Side-chain replacements in a nanobody directed at a Cytophagales outer membrane protein

The target was an outer membrane protein from Cytophagales that contains a beta-barrel domain. The site lay almost entirely on its strands, where acidic and polar residues adjoined a hydrophobic patch, and extended to a loop phenylalanine.

Target sequence: MKTNLFATALTLALLMGWAWAHAQVRLDLESGLVLGTNYNKVRIPNQGGTTFNLAEDLSVKPKVFYRIRLGYTIADRHTISALYAPLTVRYEGAFPQPVNYNNVVFPADRATTAYYTFNSYRLTYRYDFVRRERWRVGAGLTAKIRDANVRLVSENRDTGYDNVGFVPLLNVYAAYRPTEQWTILVEGDALGSRFGRAEDIFAGLAYQLSPAVGLKAGYRVVEGGADVDDVYNFTWINYASVGLLVNF

Starting nanobody sequence: QLQLVETGGGLVKPGGSLRLSCVVSGFSLIISILAWVRQAPGKELEWVSSINALSGRAYYEDSVKGRFTISTDNAKNTLYLQMSSLKPEDTAVYYCARKGLGWLPIPSKYDHWGQGTQVTVSS

In silico complex, binder last:
């Protein structure tokens, strides 16, 4: 018998107790509506494919999104968090010209559905270098796994292109508390270069209902893309966000 | 350190079935795109099927649609290709391959390949 269940359970309980003494856990449950996309430009393959803009050529359909973030703050300055943010947005309509996508030609003026998938899985470390009565400001680093797909479906044609990638990002956080209950909050991840960019920024208000429970509401933008040998895709997604914040 | 090892090939009669397995060693199966690629005698490599291990989304070359099914088993860190209704033109060495993570802005490429397993479909 290599493992004692009692000793294992006691070890886990002591680690949890130690974490509660030195850290806070925060669960951020965010949901709301995708308000639309300012653009969703695609050319795949980058050589030979047709450039199309899903936001112009087709019509975006309403989408309820959700995001789950679990964070641990140590010594009131160091936050490590993980984000689970799946999203698929649907477009419907007809292209005004033939579209060569993923080496399949979709005819003009035929009913076409597009599914744009942008799943984001993130691990973030943030350090809060300002901690004042009314202000908290921090910065950090995010490691993102992007699971993306663009799928076109029309009549007997159905093809999609998957792209899974690692994206390092800068994390920023700024919170102003004009009162004990209200917070004005801007937070997110961003990095840009001439080859590509990624931004995921929230701005809004939070209200503290109790020591353990708060609400937030605001606007989120998810924006970015890449122009590389195989793929051209740039997207701007608007979110109307509400959220539940639970502190343990 | 990432390794891919194919098994399950063999000789089968037309109309028969085989299941190929590719055991993946390493930590990247869950965040990878995995593929089966085949090479018939005297021909170039031909992509057969791919799967996104994160989402389960799968794609097939036209000649194998409805006959072949790609899948993964995350607990066993294994990629499968279930082949049914096999035809003589399916005779080839079958390779599994992994498309690793890309970096912004650099796209990912198939960067690891197995040794291959022979599938022969003959009366």
């Amino acid at each position: 018998m290599k493992t004692n269940l009692f000793a294992t359970a006691l070890t886990l309980a002591l680690l949890m107790g130690w974490a509660w003494a030195h850290a806070q856990v925060r669960l951020d449950l965010e949901s709301g509506l995708v308000l639309g996309t300012n653009y969703n430009k695609v050319r795949i393959p980058n050589q030979g494919g047709t450039t199309f803009n899903l936001a112009e050529d087709l019509s975006v359909k309403p989408k309820v999104f959700y995001r789950i973030r679990l964070g641990y703050t140590i010594a009131d300055r160091h936050t490590i968090s993980a984000l689970y943010a799946p999203l698929t947005v649907r477009y419907e309509g007809a292209f005004p010209q033939p579209v060569n996508y993923n080496n399949v030609v979709f005819p003009a003026d035929r009913a076409t559905t597009a599914y744009y998938t942008f799943n984001s899985y993130r691990l973030t470390y943030r350090y809060d270098f300002v901690r004042r009565e009314r202000w908290r400001v921090g910065a950090g680093l995010t490691a993102k796994i992007r699971d993306a797909n663009v799928r076109l479906v029309s009549e007997n044609r159905d093809t999609g292109y998957d792209n899974v990638g690692f994206v390092p990002l800068l994390n920023v956080y700024a919170a102003y508390r004009p009162t004990e209950q209200w917070t004005i909050l801007v937070e997110g991840d961003a990095l840009g270069s001439r080859f590509g960019r990624a931004e995921d920024i929230f701005a809004g208000l939070a209200y503290q209902l109790s020591p353990a429970v708060g609400l937030k509401a605001g606007y989120r933008v998810v924006e970015g893309g890449a122009d590389v040998d195989d793929v051209y895709n740039f997207t701007w997604i608007n979110y109307a966000s509400v959220g539940l914040l639970v502190n343990f | 350190q990432l390794q891919l090892v194919e098994t399950g090939g063999g000789l089968v009669k037309p109309g028969g079935s085989l299941r190929l397995s590719c055991v993946v060693s390493g930590f990247s199966l869950i965040i990878s795109i995995l593929a089966w690629v085949r090479q018939a005698p005297g021909k170039e490599l031909e992509w057969v099927s791919s799967i996104n291990a994160l989402s389960g989304r799968a794609y097939y070359e036209d000649s194998v649609k409805g006959r072949f099914t790609i899948s993964t088993d995350n607990a066993k860190n294994t990629l499968y290709l279930q082949m049914s209704s096999l035809k003589p033109e399916d005779t080839a060495v079958y390779y599994c391959a992994r498309k690793g993570l890309g970096w912004l802005p650099i796209p990912s490429k198939y960067d690891h390949w197995g040794q291959g397993t022979q599938v022969t479909v003959s009366s």

All structures and binding outcomes were computational estimates, and none was measured. Residues are numbered sequentially along each chain, without an antibody numbering scheme. Each variant was made from, and compared with, the incumbent, the best design up to that point.

1. R57S replaced a CDR2 arginine that formed salt bridges with target D147 and D162 and lay against N149. The variant came out far behind in the prediction. No reliable binding pose was obtained, probably because a short, neutral serine could neither reach nor compensate the two carboxylates.

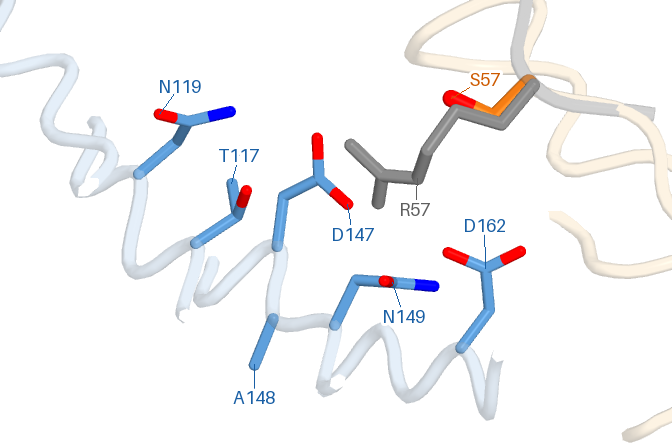
R57S near target D147, N149 and D162, with the old side chain in gray, the new one in orange and target residues in blue. In every panel, a dashed line is a polar contact in that particular model; a bond that most other predictions lack is treated as absent in the text.

2. R57L, L101V and W103I altered the same arginine and two CDR3 residues: L101, which rested on target V164, G165 and F166, and W103, which met target F166 and P168. Together they were predicted to weaken binding greatly. The nanobody could not be placed with confidence; lost salt bridges may have sufficed to explain this, leaving the effect of the smaller CDR3 side chains unknown.

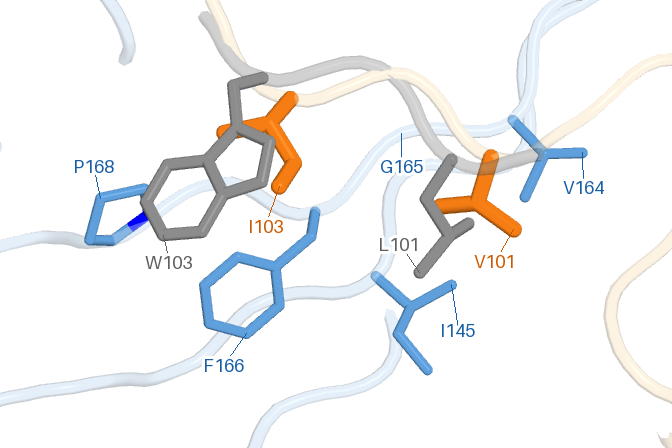
L101V and W103I beside target V164, G165, F166 and P168.

3. Y59E replaced a CDR2 tyrosine that hydrogen-bonded to target N149 and contacted T159 and G160, while L101N replaced the leucine over target V164 to F166. The modelled interface improved, and this variant became the incumbent. In a shifted pose, E59 hydrogen-bonded to the backbone of target G160, and N101 touched only target G165. Binder I31 and R57 gained packing against target I145 and D162, respectively, but binder G102 lost its backbone bonds to target V164 and F166. These mixed changes did not clearly explain the gain or identify the replacement responsible.

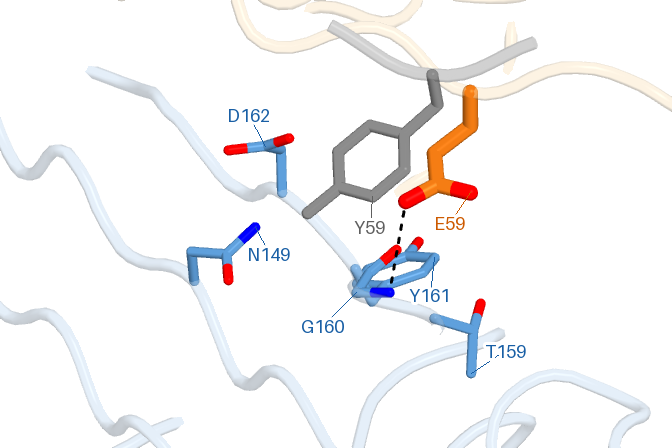
Y59E with target N149, T159 and G160.

4. E59Y reverted the glutamate bonded to target G160, and P105F replaced a CDR3 proline that touched target F195. Predicted binding was essentially unchanged, so the incumbent stood. Y59 recovered its earlier contacts, F105 spread across target V167, S193 and F195 to A198, and a shift in pose restored the backbone bonds of binder G102. The recently gained packing of binder I31 and R57 disappeared, so gains and losses may have cancelled.

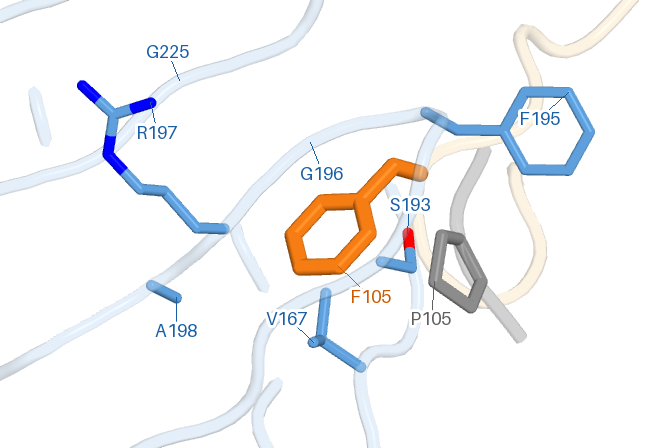
P105F among target V167, S193, F195 and R197.

5. W103M exchanged the tryptophan resting on target F166 for methionine. The variant came out about level in the prediction and was not retained. M103 still met target F166, suggesting that a flexible hydrophobic chain could stand in for the aromatic rings in this pose.

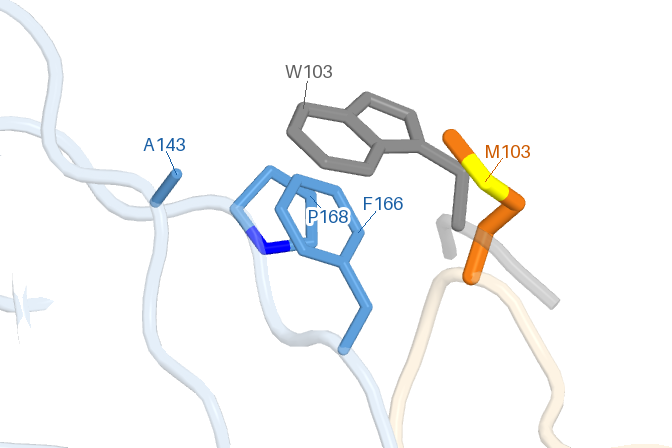
W103M beside target A143, F166 and P168.

6. S55Y enlarged a CDR2 serine that only grazed target D147 and D162. The modelled interface deteriorated sharply. With no dependable pose, the cause remained uncertain, although a bulky ring might have crowded the neighbouring CDR2 contacts with these aspartates.

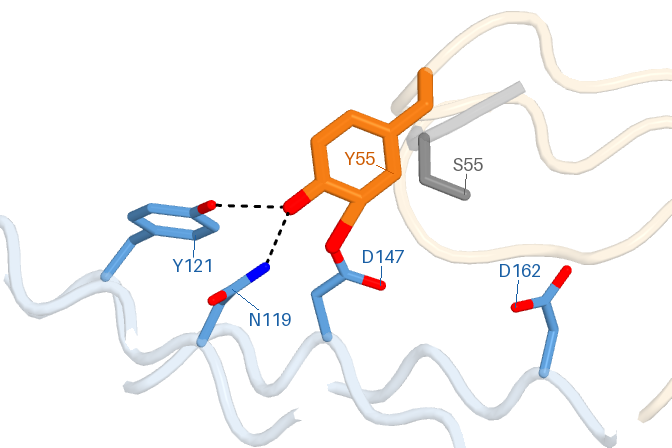
S55Y near target N119, Y121, D147 and D162.

7. N52R replaced a CDR2 asparagine hydrogen-bonded to target D147 and D162, and S108M a CDR3 serine hydrogen-bonded to target D230. This pair fell far behind in the prediction and yielded no trustworthy pose. Arginine, despite its complementary charge, may have been too long for the space asparagine occupied, but a contribution from methionine could not be excluded.

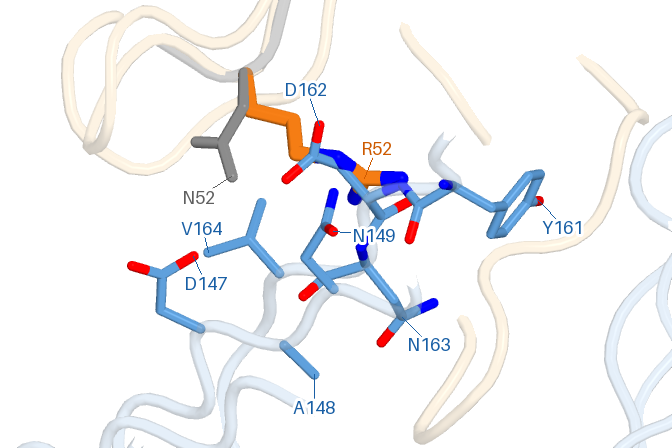
N52R near target D147, N149 and D162, with the variant laid onto the earlier design's pose.

8. N101L, P105L and S108G changed three CDR3 residues, which contacted target G165, F195 and D230, respectively. The combination was predicted to strengthen binding and became the incumbent. The pose shifted: L101 again covered target V164 to F166, L105 met target R197, and G108 had no persistent partner. Binder G102 regained its backbone bonds, and binder L104 added one to target F166. This pairing of main chains plausibly outweighed the losses, which included a bond from binder K99 to target Y161, although no replacement could be credited alone.

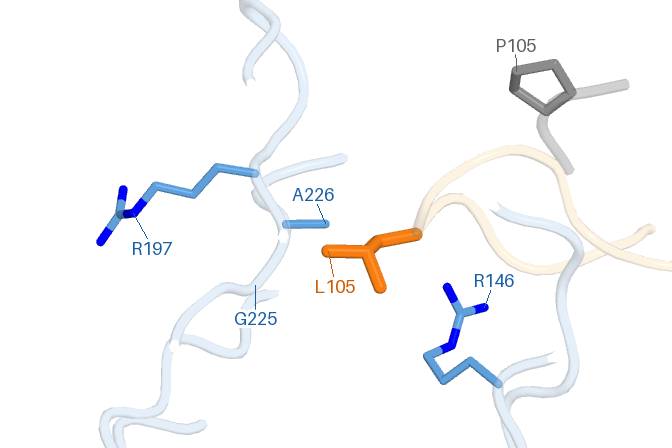
P105L near target R146, R197 and A226, with the old binder laid onto the new pose.

9. E59D shortened the glutamate lying on target T159 and G160, G102D replaced the glycine paired with target V164 and F166, and L105I changed the leucine against target R197. The variant came out behind in the prediction. D59 bonded instead to the target's N102, and I105 met target F195 and G196. Binder D102 kept its backbone bonds and added a salt bridge to target R146 and a hydrogen bond to N163. However, binder L101 lost contact with target G165 and F166, and binder P107 with target N163. The new polar interactions may not have repaid the disturbed packing and the lost bond to target G160.

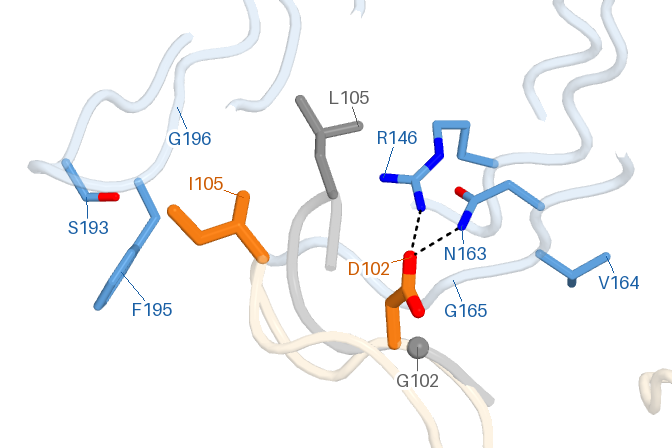
L105I and G102D with target R146, N163, V164 and F195.

10. L105G removed the side chain that leaned on target R197. The modelled interface improved, making this the new incumbent. The G105 backbone hydrogen-bonded to target N163, while binder L101 reached target I145 and binder L104 reached target F195. Glycine permits backbone angles that other residues disfavour, which probably allowed the loop to settle more closely.

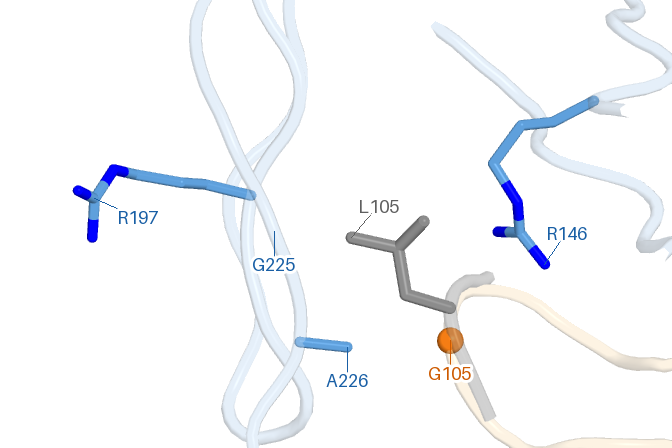
L105G beside target R146, R197, G225 and A226.

11. R57L, L101F and G102L replaced the arginine bridging target D147 and D162, the leucine on target I145 and V164 to F166, and the glycine paired with that strand. Binding was predicted to weaken severely, and no convincing pose emerged. The result matched the earlier removals of binder R57, although added bulk in CDR3 may also have mattered.

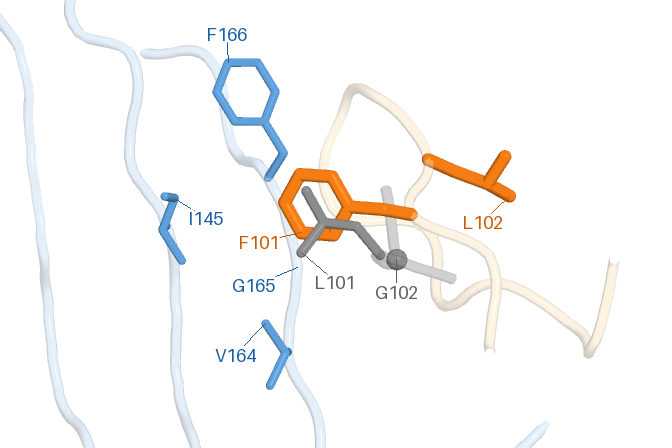
L101F and G102L near target I145, V164, G165 and F166.

12. L101Y changed only the leucine covering target I145, V164, G165 and F166. The modelled interface deteriorated. Y101 merely brushed target V164, and binder framework residue K65 lost its bond to the backbone of target D158. The larger, rigid ring apparently fitted this patch less well than leucine.

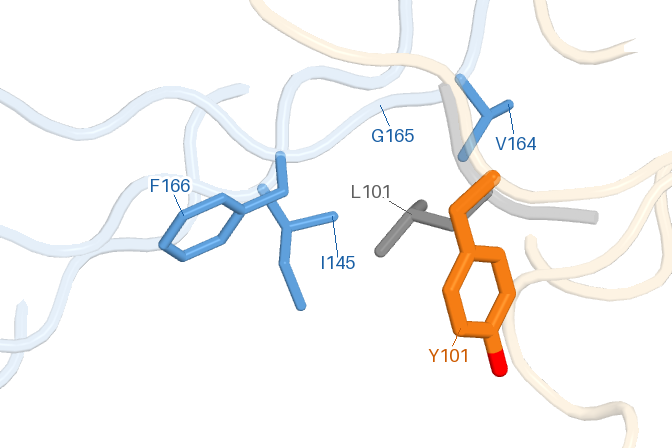
L101Y with target I145 and V164 to F166.

13. S55E replaced the serine in marginal contact with target D147. The prediction showed little difference, and the incumbent was kept. E55 hydrogen-bonded to target N119 but brought a negative charge near D147, and binder L101 lost contact with target F166. These costs may have offset the new bond.

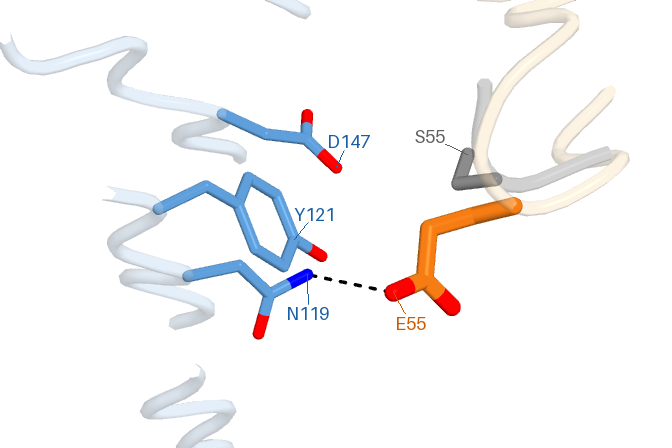
S55E beside target N119, Y121 and D147.

14. L101D replaced the leucine on target I145 and V164 to F166, and P107H a CDR3 proline resting on target N163 and V231. The pair was predicted to weaken binding. D101 scarcely reached target V164, and H107 made no lasting contact. Binder G102 and K65 lost their bonds to the target backbone, though binder I31 and L54 gained packing. A carboxylate was probably ill suited to the hydrophobic patch, and removing proline may also have loosened the loop.

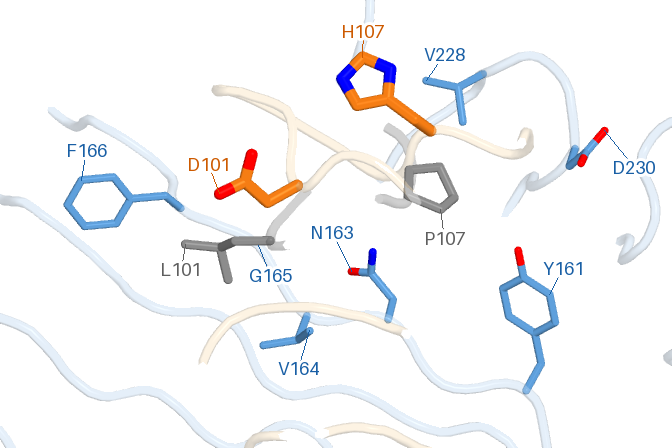
P107H and L101D near target N163, V164, F166 and V228.

Variant 10 was the best design overall, differing from the start by Y59E, P105G and S108G. It came out far ahead of the start in the prediction, with an interface modelled at moderate confidence.

Final nanobody sequence: QLQLVETGGGLVKPGGSLRLSCVVSGFSLIISILAWVRQAPGKELEWVSSINALSGRAEYEDSVKGRFTISTDNAKNTLYLQMSSLKPEDTAVYYCARKGLGWLGIPGKYDHWGQGTQVTVSS

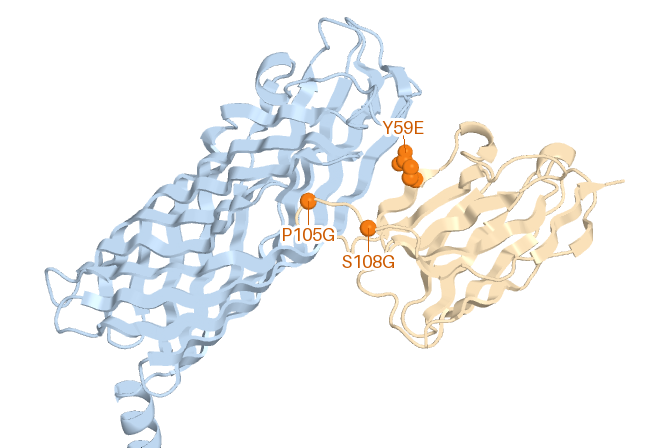
The final complex, with the target in pale blue, the binder in pale orange and side chains that differ from the start as orange spheres.

Taken together, the predictions favoured a binder that met the target's acidic residues with CDR2 and its hydrophobic patch with CDR3. In CDR2, this meant arginine at 57 and a compact hydrogen-bond donor, asparagine, at 52, both facing target D147 and D162. Glutamate at 59 reached the backbone of target G160, although its benefit was never isolated. In CDR3, the favoured arrangement placed leucine at 101 over target I145 and V164 to F166, paired the backbones of binder G102 and L104 with that strand, and kept a hydrophobic side chain at 103. Glycine was preferred to leucine at 105, whereas support for proline at 107 and glycine at 108 came only from combined replacements.

The predictions disfavoured every variant lacking binder R57, as well as tyrosine at 55 or 101. Less certainly, they argued against arginine at 52, aspartate at 101 and any added side chain tried at 102. Additional contacts did not by themselves strengthen predicted binding, and had to be weighed against the packing they displaced.